Interviewer: The target is a bacterial DUF86 domain-containing protein.

Target sequence: MLRDWIQFYDDLIEFCSRILDYTAGLTREDFEESKVIYDATVRNVELIGEAAKNIPEQIRLQIPDVPWQRLIATRNILAHDYFGINNDILWDIIENKVPELAHKLRTVKKQLPALFDENTL

Starting minibinder: MEELSPDELVERFDRELRRRLRRRRAEGGAFDVDPAEARRFRALLRRYAEKLAEGESPEEFLRDFEILLMLYYDPDEEEAREITAEAAEE

Computed backbone of the complex, before any changes:
Amino acid sequence: MLRDWIQFYDDLIEFCSRILDYTAGLTREDFEESKVIYDATVRNVELIGEAAKNIPEQIRLQIPDVPWQRLIATRNILAHDYFGINNDILWDIIENKVPELAHKLRTVKKQLPALFDENTL
Amino acid sequence: MEELSPDELVERFDRELRRRLRRRRAEGGAFDVDPAEARRFRALLRRYAEKLAEGESPEEFLRDFEILLMLYYDPDEEEAREITAEAAEE
């Protein structure tokens, strides 16, 4: 309860991992042709933005290496562009942004373990 | 806008973005973009300009540019719309 944001942080890592697993070894054409993988990936990109929005600003300021505003903007873009996800943008997110984010999230957890301790006051 | 080649369109929209970034720095704000990210931004912008030349609507191009700004330069949604509108007027 006091540290509900830690679950959202761990969710960010999980959502990144799902996307990487779903798209592992696929070409862009394979990804765009698989309706199941495409829809699952889009959903997890949306979940990343939603989870990031639920992390308090005070915590986000302590983790400046994570691009919080870009993560939140991605969720807003997908929510507002219901009919027109641009596949160039989506593929750029999969190929470049998600791997970078996953690395940053895990690195921060290793470098700042006290921040993730539920008993820290 | 429809009369510009893809390269000319890229330069027009990138120029307006750079003018806005310089204004932010002068006002005490800071936003630096890694050179590799700037290169990816321009590559995607060029692809959007090519789609416009192939017959996609100007409205779709402007929406794609707005989205690209939010992903790469971190403006809020309202500011991204302002930058996009200013670039379209040029």

Designer: All structures and binding effects here are computed rather than measured, and could be mistaken.

Interviewer: Does Y48F/M70F/L71A improve binding, or is it a liability?

Designer: It's a predicted liability, so the starting design remains the template, the best so far. In its second helix, Tyr48 rests on the target's Ile89. In the third, Leu71 packs against the target's Thr74 and Ile77, while Met70 grazes Arg70 and Ala73. The variant has no reliable bound structure. Alanine may leave a gap where leucine sat, but the three edits can't be separated.

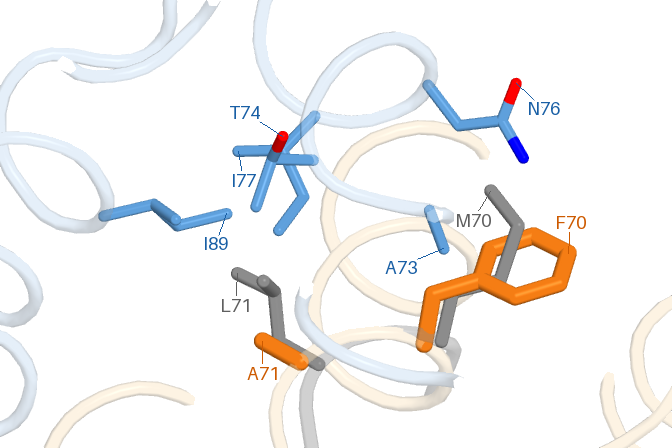
L71A and M70F near the target's Ala73, Thr74 and Ile77, with old side chains gray, new ones orange and target residues blue. Throughout, dashed lines are the polar contacts of just the one model drawn; only those that persist from model to model count as bonds in the text.

Interviewer: Does F31Q/E37H make the binder stick better?

Designer: No, predicted binding is worse. The binder's loop residue Phe31 only brushes the target's Arg70, but Glu37, in the second helix, forms salt bridges with Arg70 and Lys97. No dependable complex emerges, perhaps because a mostly neutral histidine can't replace that negative charge.

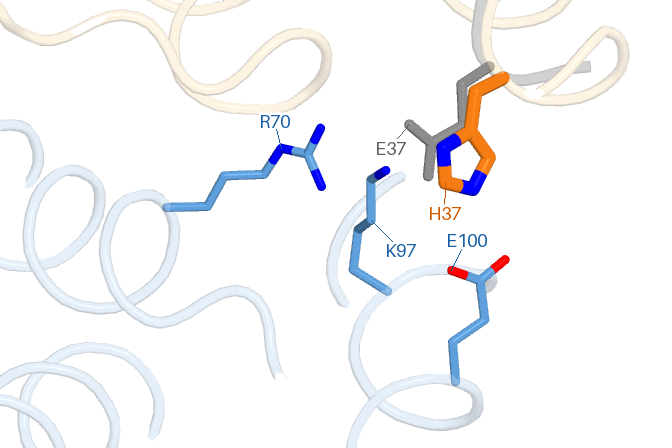
E37H with the target's Arg70, Lys97 and Glu100.

Interviewer: With R47K/I67L/D74G, would the binder hold on more firmly?

Designer: Yes, more firmly in the prediction, and this becomes the template. The binder's Lys47 keeps arginine's salt bridge to the target's Asp88. Leu67, in the third helix, retains packing on the target's Ile77 and Ile89 and adds Asn76. Gly74, in a loop, gives up aspartate's hydrogen bond to the target's Arg70 backbone. Elsewhere, the binder's Arg40 gains a salt bridge to the target's Asp92. Leucine may fit better, though no edit earns the credit alone.

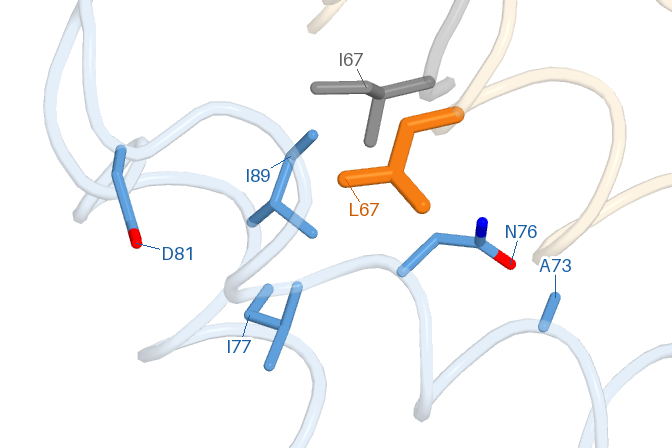
I67L among the target's Asn76, Ile77 and Ile89.

Interviewer: Does R40E/G74E strengthen binding?

Designer: No, predicted binding gets much weaker, with no trustworthy complex. The binder's Gly74 hardly meets the target, whereas Arg40, in the second helix, pairs with the target's Asp92 and leans on Asn96. Glutamate there would plausibly turn attraction into repulsion.

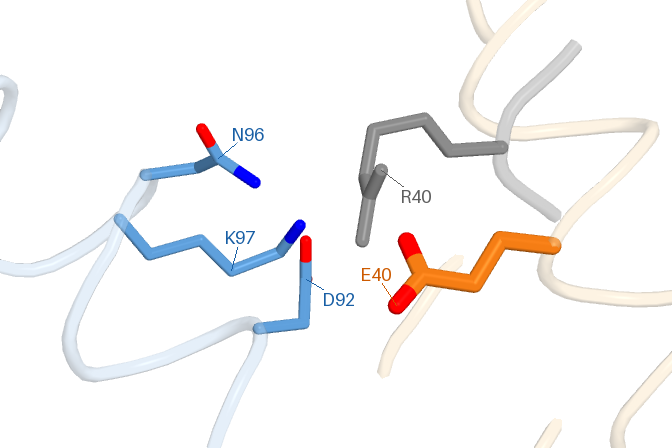
R40E beside the target's Asp92, Asn96 and Lys97.

Interviewer: Does K47R/L68V sacrifice binding strength?

Designer: Yes, a great deal is predicted to go, and the binding arrangement becomes uncertain. The binder's Lys47 pairs with the target's Asp88, but so did arginine in the starting design. That casts suspicion on shortening Leu68, although this third-helix residue only grazes the target's Ile89.

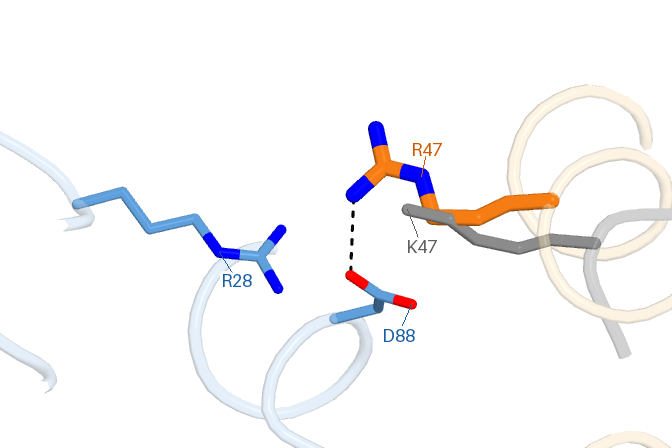
K47R with the target's Arg28 and Asp88.

Interviewer: Is R25A/P75M an improvement or a liability?

Designer: It's a large predicted improvement, and the new template. The binder's position 25, in the first helix, makes no lasting target contact before or after. In the loop, Met75 just reaches the target's Gln69, where proline had no steady contact. The binder's Tyr48 also trades packing on the target's Asn86 and Ile89 for packing and a hydrogen bond with Asp88. Removing proline might relax the loop, but the contacts don't explain so large a gain.

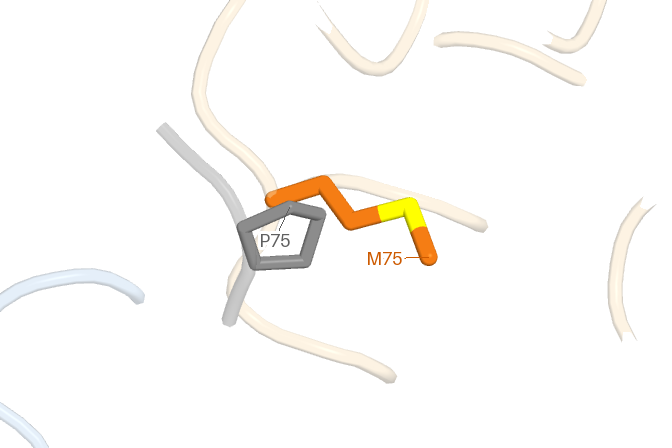
P75M, with no target residue close enough to be drawn.

Interviewer: Does the binder stick better with K47P/L68V?

Designer: No, predicted binding is far worse, and no credible complex forms. Proline can't make the binder's Lys47 salt bridge to the target's Asp88, and it tends to disrupt helices. Valine also shortens Leu68, which now packs on the target's Ile89. Either could be responsible.

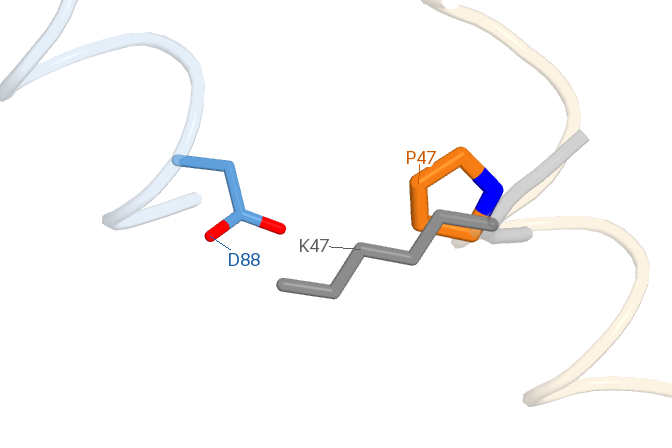
K47P next to the target's Asp88.

Interviewer: Would E60K/D76P/I83V give a firmer hold?

Designer: No, the predicted hold is about as firm as before, so the template stays. The binder's Lys60, in the third helix, lies against the target's Phe83 as glutamate did, suggesting that this contact tolerates either charge. Pro76 loses aspartate's faint loop contact with the target's Gln69, and the binder's position 83, in the fourth helix, stays off the interface.

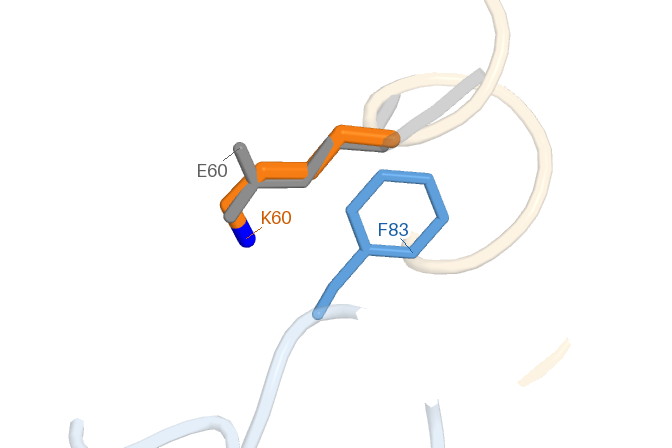
E60K against the target's Phe83.

Interviewer: Does E59K/L68V/Y72D strengthen binding?

Designer: No, it's predicted to be much weaker. The binder's Tyr72, in the third helix, hydrogen bonds to the target's Asp92 and packs on Asp92 and Lys97. Aspartate keeps a backbone hydrogen bond to the target's Arg70 and pairs with Lys97, but loses the packing and puts a negative charge near Asp92, which is probably costly. Lys59 also loses glutamate's contact with the target's Phe83, while Val68 still reaches Ile89.

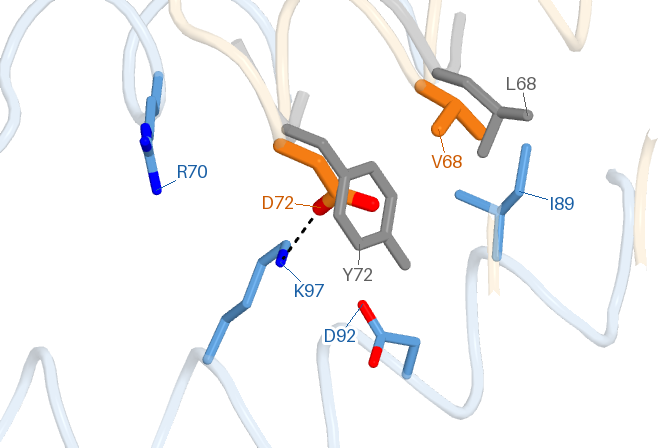
Y72D and L68V with the target's Arg70, Ile89, Asp92 and Lys97.

Interviewer: Is strength sacrificed with R63L/L71F/Y72V?

Designer: Yes, heavily in the prediction, which finds no convincing complex. In the binder's third helix, Arg63 only skims the target's Phe83, but Leu71 nestles against Ala73, Thr74 and Ile89. Phenylalanine might crowd that spot, and valine lacks both the reach and the hydroxyl of Tyr72.

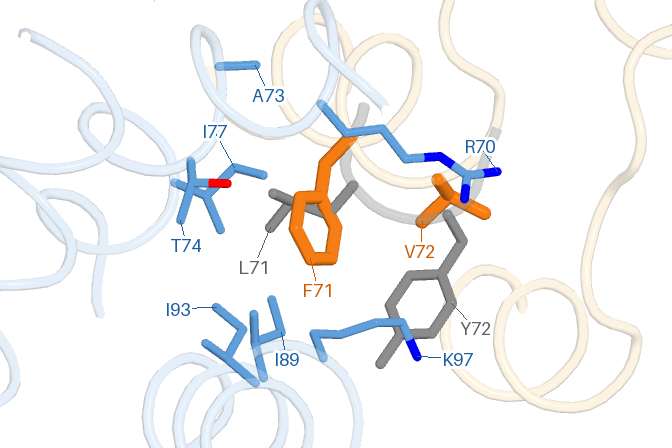
L71F and Y72V among the target's Arg70, Ala73, Thr74, Ile89 and Lys97.

Interviewer: Does E59D/Y72L/E77D help binding, or is it a liability?

Designer: It's a major predicted liability, with no settled binding arrangement. The aspartates shorten the binder's Glu59, which lies on the target's Phe83, and Glu77, which brushes Asn76 from the fourth helix. Leucine can't supply Tyr72's hydrogen bond to the target's Asp92, so hydrophobic bulk alone may be insufficient.

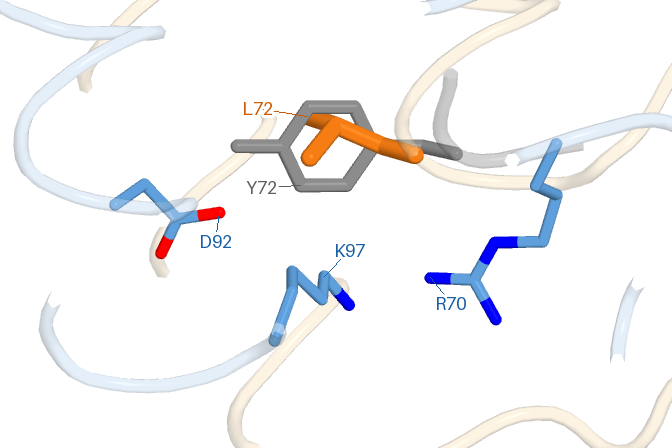
Y72L near the target's Arg70, Asp92 and Lys97.

Interviewer: Does F31M/Y72E make it stick better?

Designer: No, predicted binding is far worse, again without a reliable complex. The binder's Phe31 packs on the target's Arg70 in this template, so two aromatic contacts are at stake. Glutamate replacing Tyr72 could also repel the target's Asp92.

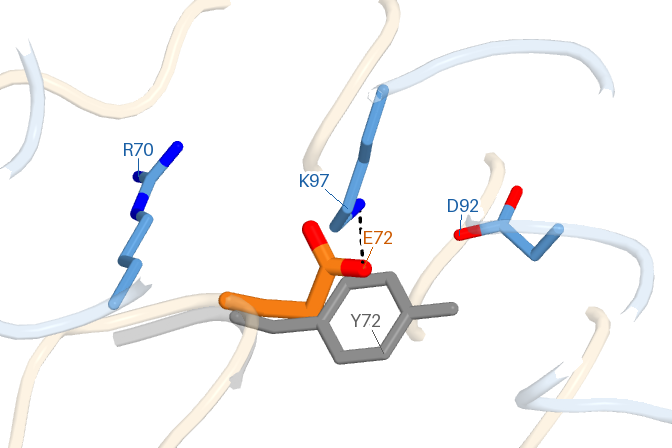
Y72E near the target's Arg70, Asp92 and Lys97.

Interviewer: Would the binder hold on more firmly with E60D/L68E?

Designer: No, much less firmly, according to the prediction. The binder's shorter Asp60 scarcely reaches the target's Phe83, and Glu59 loses that contact too. Glu68 gives up leucine's packing on the target's Ile89, a nonpolar partner poorly suited to a charge. Both losses may contribute.

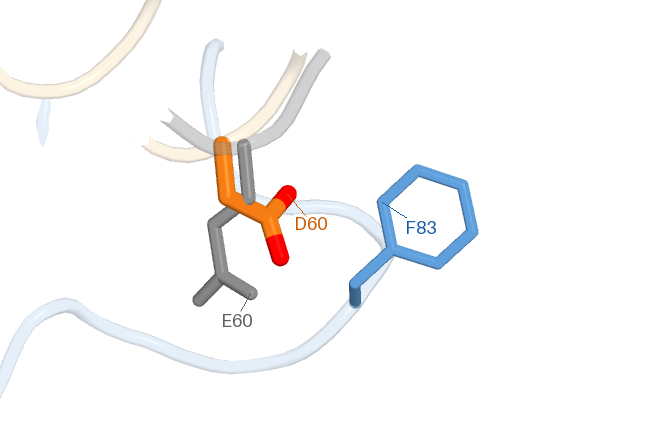
E60D beside the target's Phe83.

Interviewer: Does E60Y/Y72N strengthen binding?

Designer: No, predicted binding weakens greatly. The binder's Tyr60 keeps contact with the target's Phe83 and adds Tyr82. Asn72 hydrogen bonds to the target's Lys97 but loses tyrosine's packing and its bond to Asp92. Since asparagine is neutral, repulsion probably isn't the whole story at this position. The missing ring and hydroxyl fit every replacement so far.

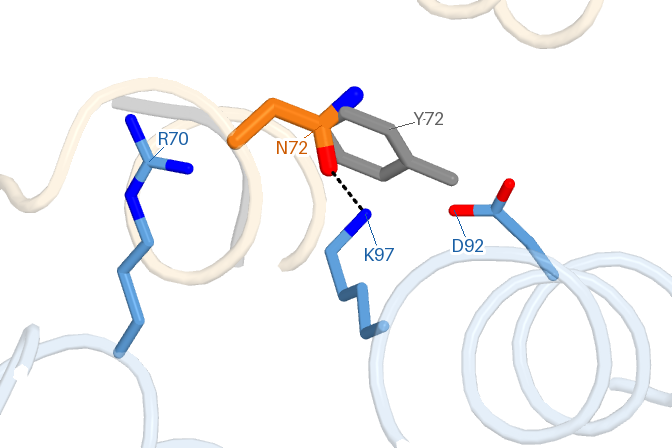
Y72N with the target's Arg70, Asp92 and Lys97.

Interviewer: Does E16Q/D32P/L68I sacrifice strength?

Designer: Yes, the predicted loss is large. The binder's position 16 stays off the interface, loop position 32 still grazes the target's Arg70, and Ile68 still packs on Ile89, so these contacts explain little. Isoleucine, like valine, branches near the backbone and suits helices less than leucine does, while proline may distort the loop.

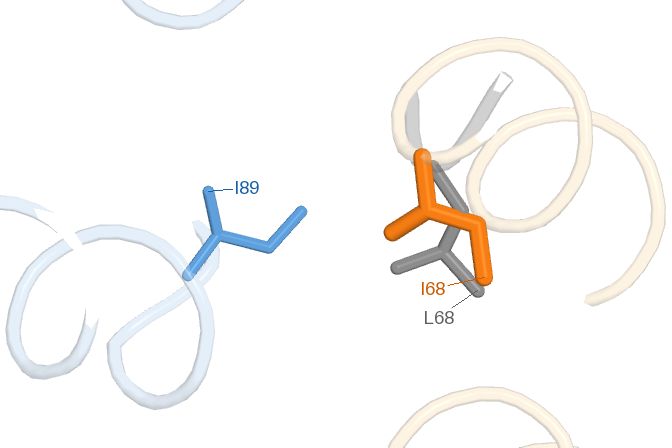
L68I against the target's Ile89.

Interviewer: Is D32F/R40M/R63I an improvement or a liability?

Designer: It's a severe predicted liability, and the complex is unresolved. The binder's Asp32 and Arg63 make only glancing contacts, with the target's Arg70 and Phe83 respectively. Methionine can't keep Arg40's salt bridge to the target's Asp92, a possible cause shared with the earlier R40E.

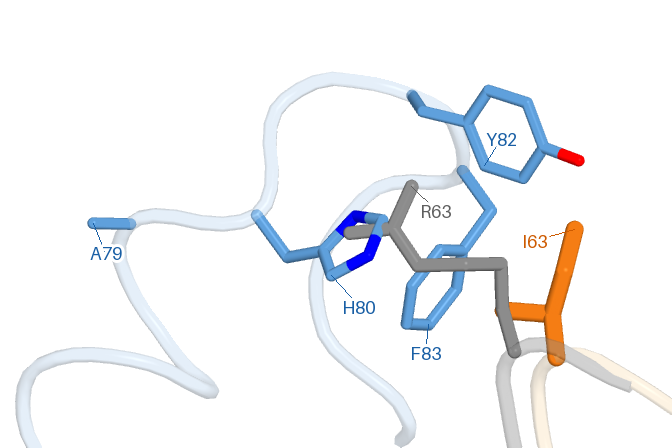
R63I near the target's His80, Tyr82 and Phe83.

Interviewer: Does Y48A/E60K/M70Q make the binder stick better?

Designer: Yes, predicted binding improves, and this becomes the template. The binder's Gln70 turns methionine's packing on the target's Asn76 into a hydrogen bond, a natural pairing of two amides. Lys60 stays on the target's Phe83 and adds a hydrogen bond to the Gly84 backbone. Ala48 loses tyrosine's bonds to the target's Asn86 and Asp88, while the binder's Lys51 takes over the Asp88 salt bridge from Lys47. E60K also appeared in a neutral round, so the gain belongs to the combination.

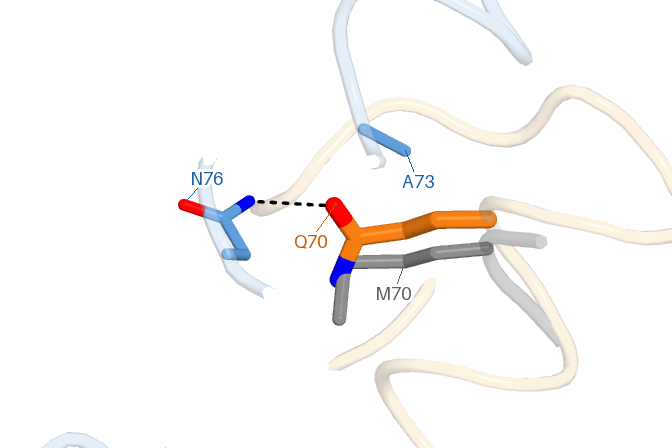
M70Q with the target's Ala73 and Asn76.

Interviewer: Would S5T/D64I/M75W give a firmer hold?

Designer: No, the predicted hold is less firm. The binder's position 5 stays off the interface, and Trp75 brushes the target's Gln69 as methionine did. In the third helix, Ile64 packs on the target's Tyr82 and Ile85 but loses aspartate's hydrogen bond to Asn86. The new packing may not repay that loss.

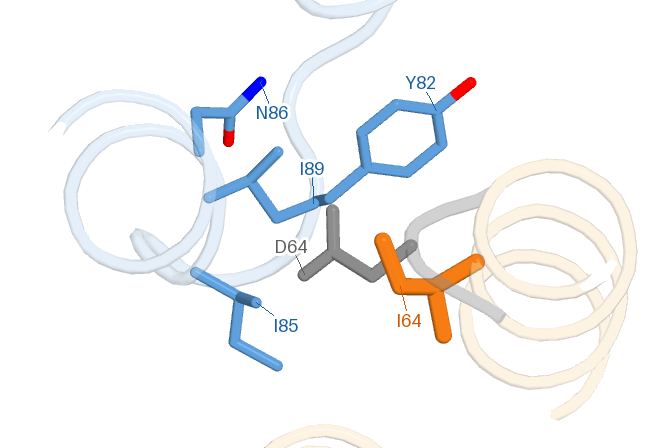
D64I among the target's Tyr82, Ile85, Asn86 and Ile89.

Interviewer: Which design comes out best overall?

Designer: The one carrying R25A/R47K/Y48A/E60K/I67L/M70Q/D74G/P75M. It has a confidently modelled interface and is predicted to bind far better than the start.

Its sequence is: MEELSPDELVERFDRELRRRLRRRAAEGGAFDVDPAEARRFRALLRKAAEKLAEGESPEKFLRDFELLLQLYYGMDEEEAREITAEAAEE

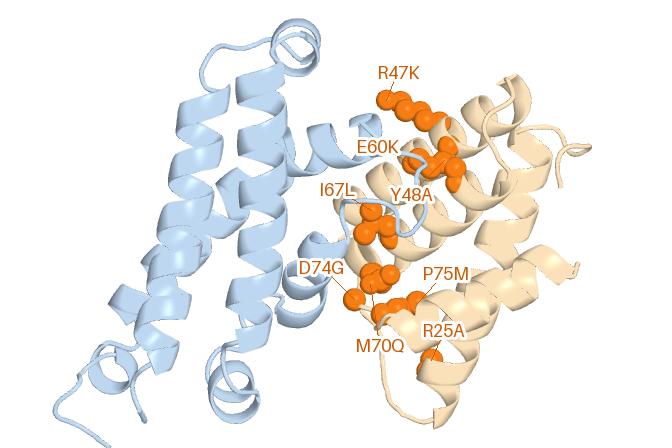
The whole final complex, with the target pale blue, the binder pale orange and side chains that differ from the start as orange spheres.

Interviewer: What does this target want from a binder?

Designer: The predictions favor a hydrophobic center with matched polar partners around it, though every round combines edits, so individual preferences are inferences. The binder's Leu67, Leu68 and Leu71 cover the target's Ala73, Thr74, Ile77 and Ile89. Tyr72 supplies both a ring against the target's Lys97 and a hydroxyl for Asp92.

Around that center, they favor positive side chains at binder positions 40 and 51, facing the target's Asp92 and Asp88, and a negative one at 37, facing Lys97. The binder's Asp64 and Gln70 offer hydrogen bonds to the target's Asn86 and Asn76, while long side chains at 59 and 60 reach Phe83. The binder's Tyr48 appears dispensable.

They argue against replacing the binder's Tyr72, putting valine, isoleucine or a charge at 68, removing the positive charge at 40, placing proline in the second helix, or trading the hydrogen bond at 64 for hydrophobic bulk.